# Tuning a nanobody against an HPr family phosphocarrier protein

Target, an HPr family phosphocarrier protein from a Planctomycetota bacterium: MPVATGSDSLEMNNSNHIPTEPSLVRREVLVKNANGLHLLPCSLIARTVKEFDGTVKLFRGSQSANAKSIMDVIQLGAVCGTELVIEVEGHGASELMDRLEQLFADEFMTDR

Starting nanobody (VHH): EVQLVESGGGLVQAGGSLRLSCVASGIIDSDGLMAWYRQPPGNERDWVATIEGSKTKYADSVKGRFTVSRDNAKNTLYLQMNSLEPEDTATYYCWDYEEDIWGQGTLVTVSS

Modelled complex:
């Protein structure tokens, strides 16, 4: 009976934890700034997500908006006290979500 | 450096019309997002109208009465204001999203 000699080539494959597929992340946020999502906060959101290679949506209940579109986000009518859900899908979604949560937490401090 | 200069404000009777101009003194994105804001005496600055490319949006309080437009050959943003009411009294400002700059404002006074 022949004895098979296997190759011991290993690959330790990637120890690197970089996702090869898009992730989908959802988080709830609260509009805390007194004037709500008027044009200037919407513009800051749009700048933040501009170069992201994926999708970013904001939901107010059943209404949705493409966060890359300032006009869509304004149309949500999100006043102070409104709860929204952010949905990010793509490579780096978790990191972008963290940045977006920080914008809401900082009440869009555009005049720092 | 790009600067924005509003003009066309003045005193007008209720029911009247006025056209505001905002001239950009530099290179500006002809399809970029620009907006009109107004600040009534003693109050915060309120969003009025937005234009991005061919898309326009209006605050509920001016919808049907005001029209935003632009003439790219003249590097000028316009606000046509019809059926003016005393509550439209304010200093009107234009804003450019890309450069994040404001004009100095033009005063509109609507008398009853």

The site is mostly helical. Target Leu39, Leu40, Ile70, Met71 and Ile74 form a hydrophobic patch, bordered by the polar His38, Ser43, Arg47 and Gln75. The nanobody meets it with all three CDRs and with framework residues Tyr37, Trp47 and Trp102. Numbering runs sequentially along each chain and follows no antibody scheme. Every structure and outcome here is computed, and none has been confirmed by experiment.

## Round 1: D100Q

The D100Q variant's estimated affinity is lower than the starting design's. Binder Asp100, in CDR3, only grazes target Arg47, and the glutamine variant cannot be placed reliably. Removing a negative charge near an arginine may cost attraction even without close contact.

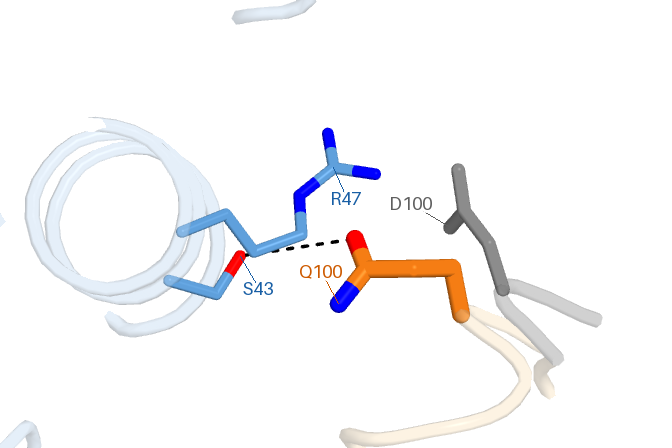
D100Q near target Ser43 and Arg47, with the old side chain gray, the new one orange and target residues blue. Each close-up shows one of several predicted models, with close polar atoms joined by dashes; only those that persist from model to model count as bonds in the text.

## Round 2: T50W

T50W is predicted to lose affinity. Binder Thr50, in CDR2, rests against target Met71, whereas tryptophan leaves the pose uncertain. The large indole ring probably needs more room than this spot offers.

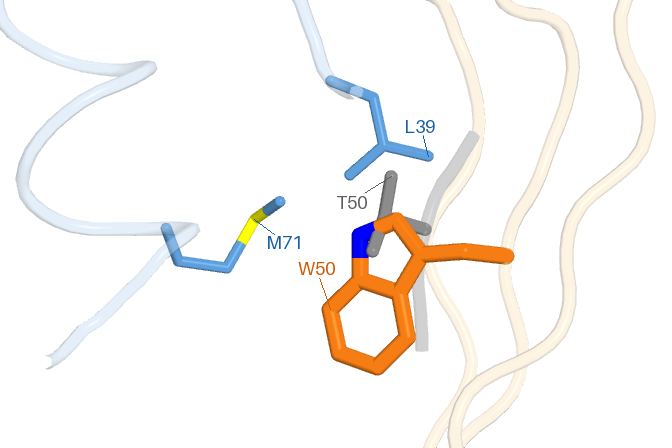
T50W beside target Leu39 and Met71.

## Round 3: W95R

With W95R, the binder is expected to underperform the starting design. Its CDR3 Trp95 covers target Leu39 and Leu40, and no dependable complex emerges with arginine. A charged group is likely a poor substitute for a broad ring over two leucines.

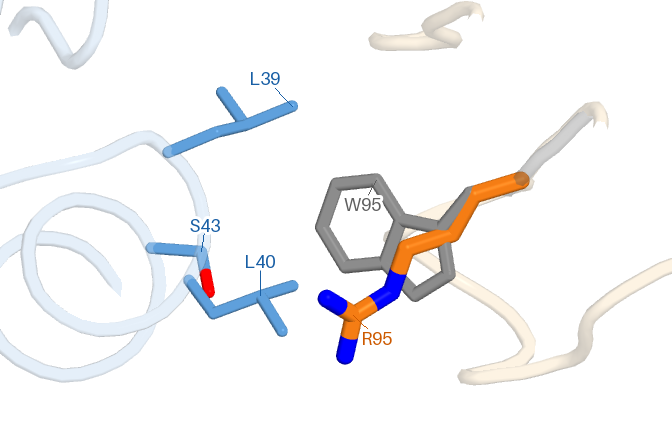
W95R laid onto the earlier pose, with target Leu39, Leu40 and Ser43.

## Round 4: Y97P

The computed outcome for Y97P is a loss. Binder Tyr97, in CDR3, lies against target Ser43, Arg47 and Ile70 and makes a backbone hydrogen bond to Arg47. The proline variant has no trustworthy pose, perhaps because proline both reaches less far and constrains the loop.

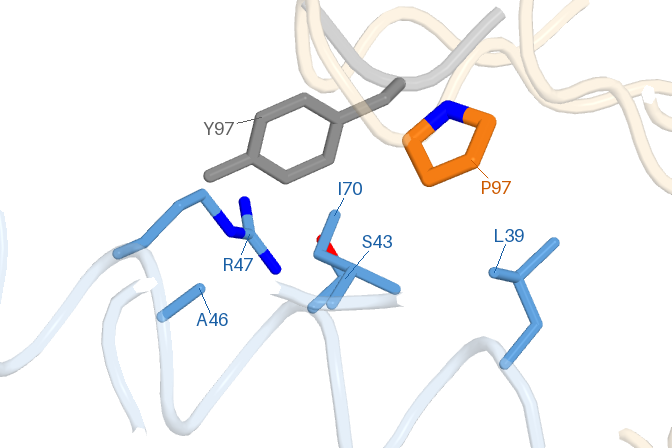
Y97P among target Leu39, Ser43, Ala46, Arg47 and Ile70.

## Round 5: L33F

L33F weakens predicted engagement of the target. Binder Leu33, in CDR1, touches target Leu39 and Ile70, while phenylalanine leaves the docking unresolved. Both side chains are hydrophobic, so size or shape is the likelier problem.

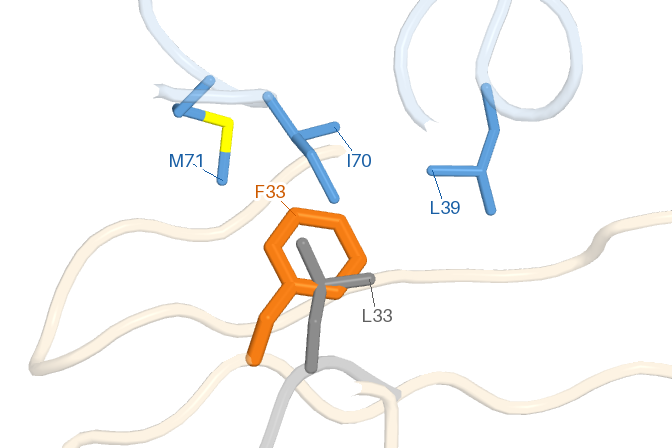
L33F beside target Leu39, Ile70 and Met71.

## Round 6: E52I

The modelled effect of E52I on binding is unfavorable. Binder Glu52, in CDR2, just brushes target Met71, yet with isoleucine the binder finds no convincing position. So light a contact does not explain the result.

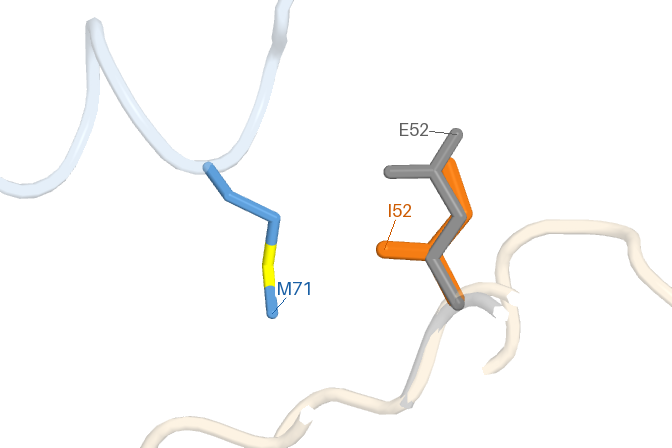
E52I laid onto the earlier pose, next to target Met71.

## Round 7: Y97N

Estimated affinity for Y97N falls below that of the starting design, still the best design so far. Asparagine gives no reliable pose to compare with tyrosine's. A short, neutral amide may offer too little to replace the ring's contacts with target Ser43, Arg47 and Ile70.

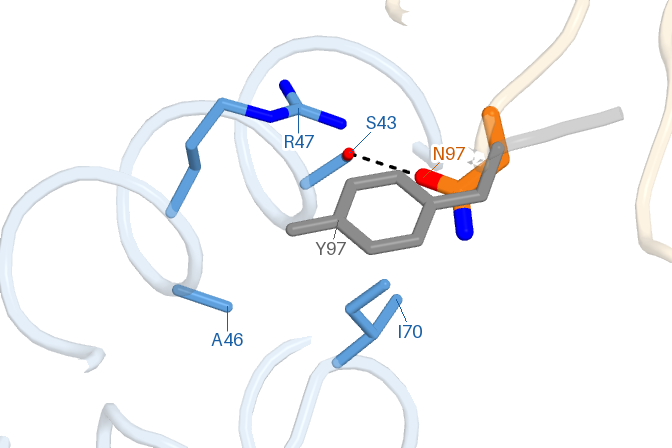
Y97N among target Ser43, Ala46, Arg47 and Ile70.

## Round 8: K57E

K57E is predicted to gain affinity, and the swap is carried forward. Binder Lys57, in CDR2, leans on target Met71 and Gln75. Glutamate keeps the Met71 contact and forms a hydrogen bond to Gln75. That bond plausibly explains the gain, since a carboxylate is a good acceptor for glutamine's amide.

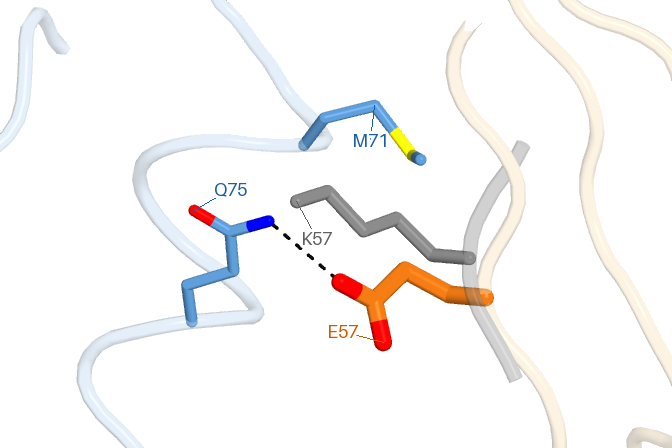
K57E beside target Met71 and Gln75.

## Round 9: T50V

Adding T50V gives a binder expected to outperform the K57E design, so this swap stays too. Threonine touches target Met71, while valine reaches both Met71 and Leu39. Binder Trp47 also picks up contact with target Ile74. Valine trades a hydroxyl for a methyl, which probably suits this greasy patch without tryptophan's bulk.

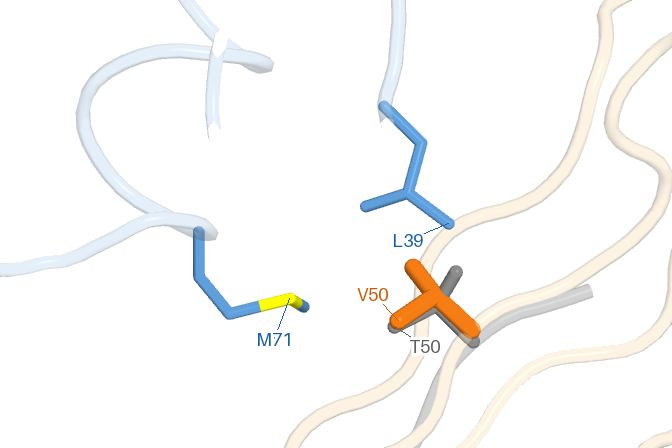
T50V beside target Leu39 and Met71.

## Round 10: D100E

Against the best design so far, K57E+T50V, the computed outcome for D100E is a wash, and aspartate stays. Binder Asp100 now lies against target Arg47 and forms a salt bridge with it, and glutamate does the same. Together with D100Q, this suggests that charge matters more than length here.

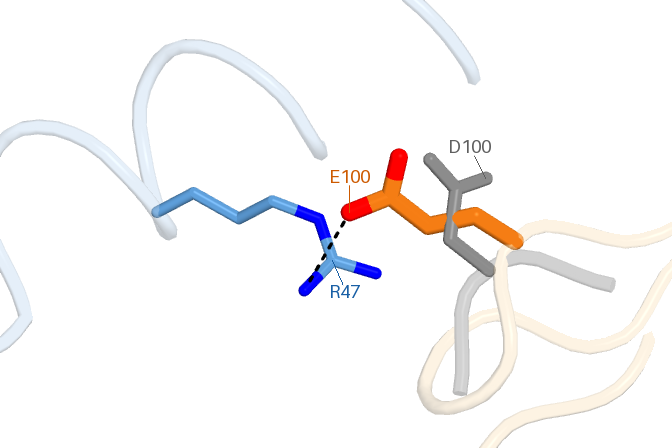
D100E next to target Arg47.

## Round 11: L33F

Tried again on K57E+T50V, L33F reduces predicted engagement. Binder Leu33 here touches only target Ile70, whereas phenylalanine reaches Leu39, Ile70, Met71 and Ile74. Wider contact does not guarantee a better fit: the ring may crowd the patch, though the contacts alone do not show that.

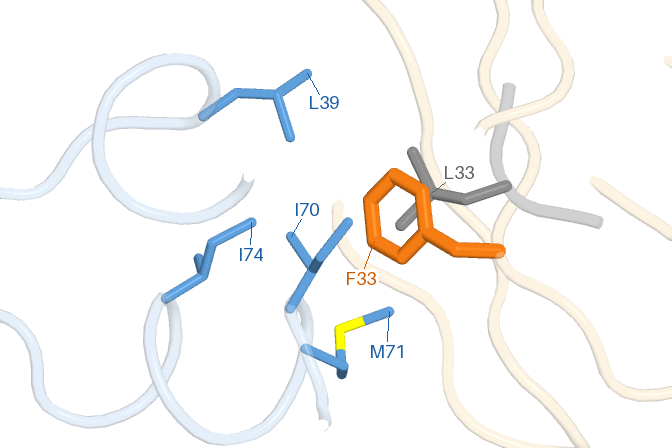
L33F among target Leu39, Ile70, Met71 and Ile74.

## Round 12: E57Y

E57Y is modelled as unfavorable for binding. Tyrosine still meets target Met71 but gives up glutamate's contact and hydrogen bond with Gln75. Since lysine also lacks that bond and also fares worse, it looks like the useful feature at this position.

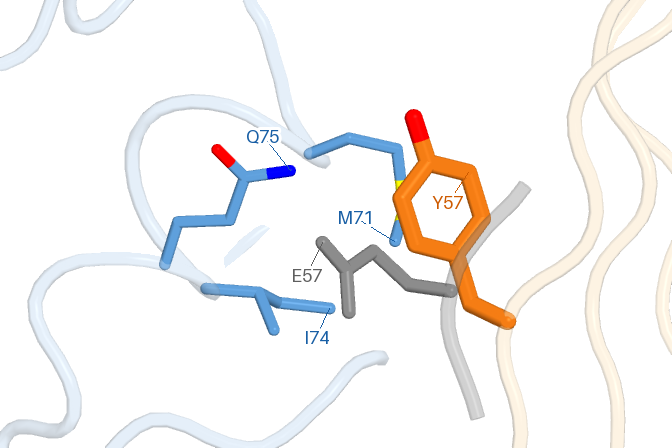
E57Y beside target Met71, Ile74 and Gln75.

## Round 13: Y97H

The Y97H variant's affinity is estimated to be lower than that of the best design so far. Histidine keeps the packing on target Ser43 and Ile70 and the backbone bond to Arg47. It adds hydrogen bonds to Ser43 and Arg47 but no longer packs against the arginine. Apparently those bonds do not make up for losing the larger ring.

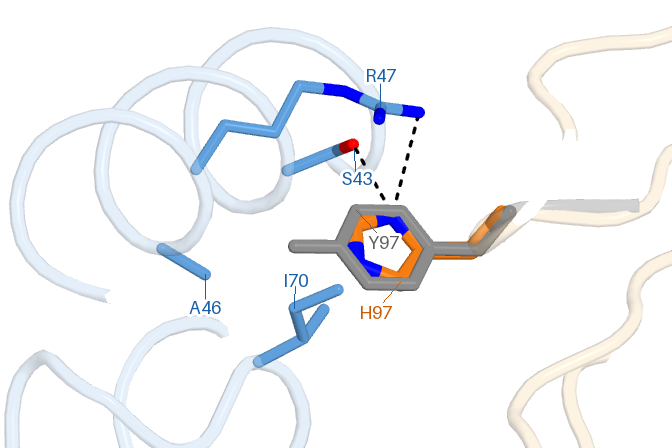
Y97H among target Ser43, Ala46, Arg47 and Ile70.

## Round 14: W95I

W95I is predicted to lose a great deal of affinity. Binder Trp95 spans target Leu39, Leu40 and Ser43, but isoleucine holds no consistent contact. The bond from binder Glu57 to target Gln75 disappears as well. Hydrophobicity alone seems insufficient, and tryptophan's breadth may steady the whole interface.

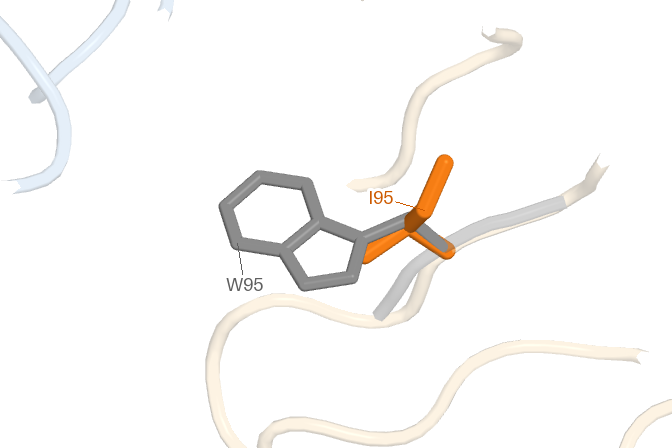
W95I, with the old binder laid onto the new pose and no target residue close enough to draw.

## Round 15: E52T

With E52T, the binder is expected to fall far short of the best design so far. Its Glu52 now rests on target Met71, and threonine leaves the complex poorly defined. Like isoleucine, threonine is uncharged and branches near the backbone, and either feature could be responsible.

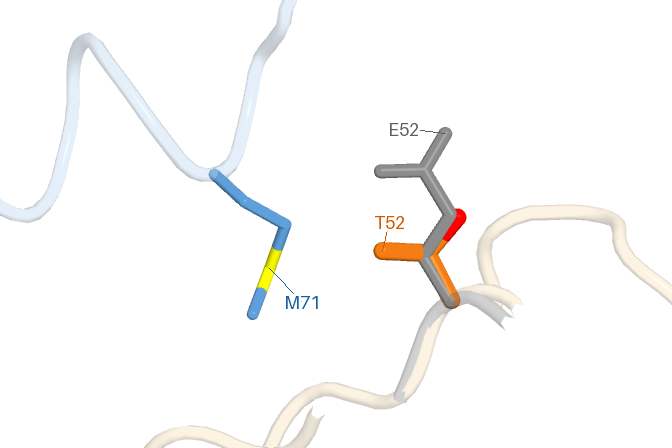
E52T laid onto the earlier pose, next to target Met71.

## Round 16: L33K

The computed outcome for L33K is a large loss. Lysine touches target Ile70 just as leucine does, so the contacts do not account for it. One possibility is the cost of placing a positive charge against a hydrophobic surface, with target Lys68 nearby.

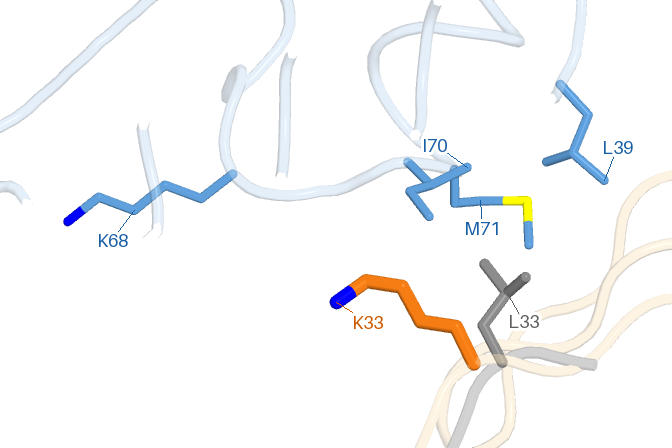
L33K among target Leu39, Lys68, Ile70 and Met71.

## Round 17: K55W

K55W lowers predicted engagement. Binder Lys55, in CDR2, only skims target Met71, while tryptophan lands on Leu39 and Leu40 with the nanobody docked differently. The new ring may draw the binder into a less favorable arrangement.

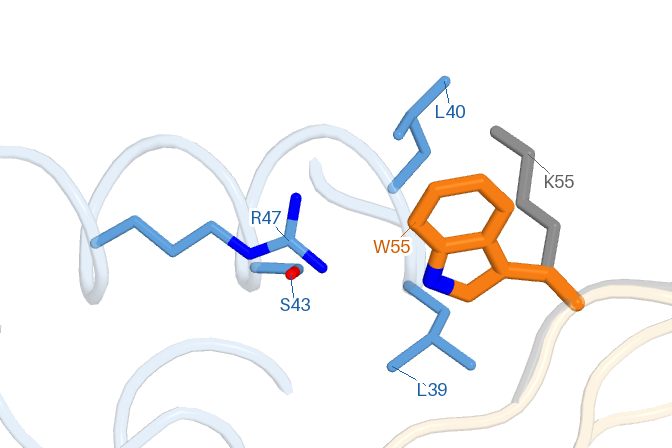
K55W, with the old binder laid onto the new pose, near target Leu39, Leu40, Ser43 and Arg47.

## Round 18: Y97E

The modelled effect of Y97E on binding is strongly favorable, and the swap is kept. Glutamate retains the packing on target Ser43 and Ile70 and the backbone bond to Arg47. It adds a hydrogen bond to Ser43 and replaces tyrosine's packing on Arg47 with a salt bridge. Elsewhere, binder Tyr37 gains a hydrogen bond to the backbone of target Leu39, and binder Glu98 gains a backbone bond to Arg47.

Charge pairing is the likely key. Histidine also bonds to Ser43 and Arg47, but like asparagine and proline it has no negative charge.

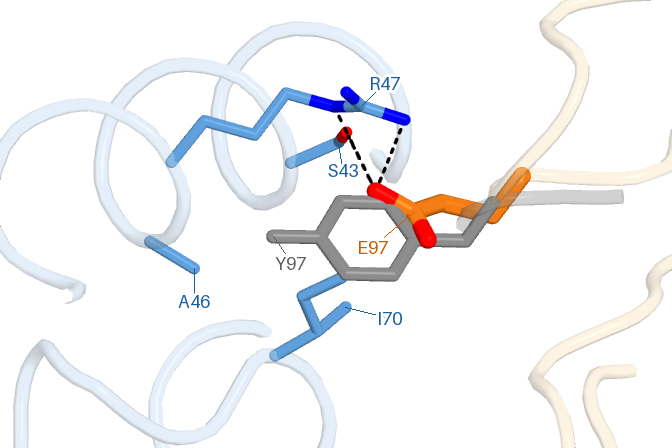
Y97E among target Ser43, Ala46, Arg47 and Ile70.

## Round 19: E52V

Estimated affinity for E52V is far below that of the best design so far, now K57E+T50V+Y97E. Binder Glu52 contacts target Met71, and valine yields no credible pose. All three replacements here are uncharged and beta-branched, so the cause could be lost charge, lost reach or an altered CDR2 shape.

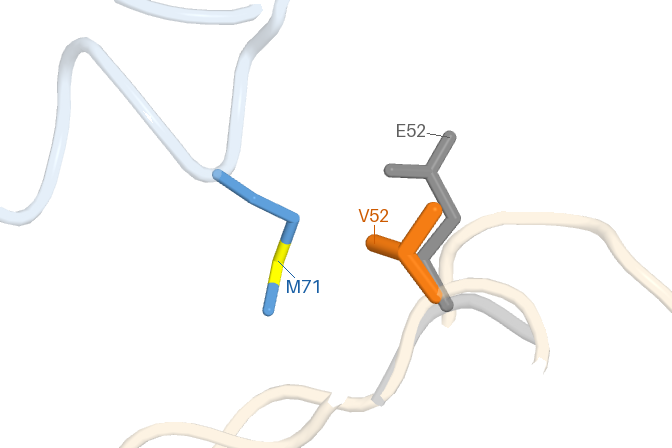
E52V laid onto the earlier pose, next to target Met71.

## The final design

The best design overall is T50V+K57E+Y97E, predicted to bind far better than the start and with a confidently modelled interface.

Final sequence: EVQLVESGGGLVQAGGSLRLSCVASGIIDSDGLMAWYRQPPGNERDWVAVIEGSKTEYADSVKGRFTVSRDNAKNTLYLQMNSLEPEDTATYYCWDEEEDIWGQGTLVTVSS

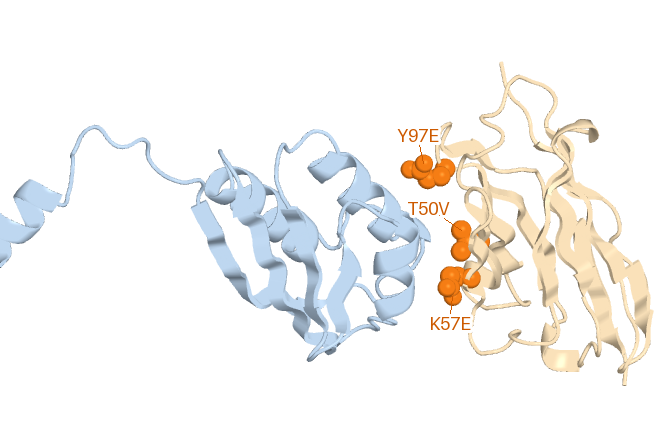
The final complex, with the target pale blue, the binder pale orange and the changed side chains as orange spheres.

## What this target wants

The predictions favor a well-fitted hydrophobic center. Binder Trp95 covers target Leu39 and Leu40, compact Val50 meets Leu39 and Met71, and Leu33 sits on Ile70. The framework, left unchanged throughout, adds Trp47 on His38, Leu39 and Ile74, Trp102 on Leu40, and Tyr37 hydrogen bonding to His38 and the neighboring backbone.

Around that center, they favor acidic side chains. Binder Glu97 pairs with target Arg47 and Ser43, and Glu57 bonds to Gln75. Position 100 tolerates either acid, and in the final model Asp100 forms its salt bridge with target Arg112. Glu52 is worth keeping, although its contact with Met71 does not explain why.

The predictions argue against bulky aromatics at binder positions 33, 50, 55 and 57, positive charge at 33 or 95, a smaller side chain at 95, and uncharged, beta-branched residues at 52.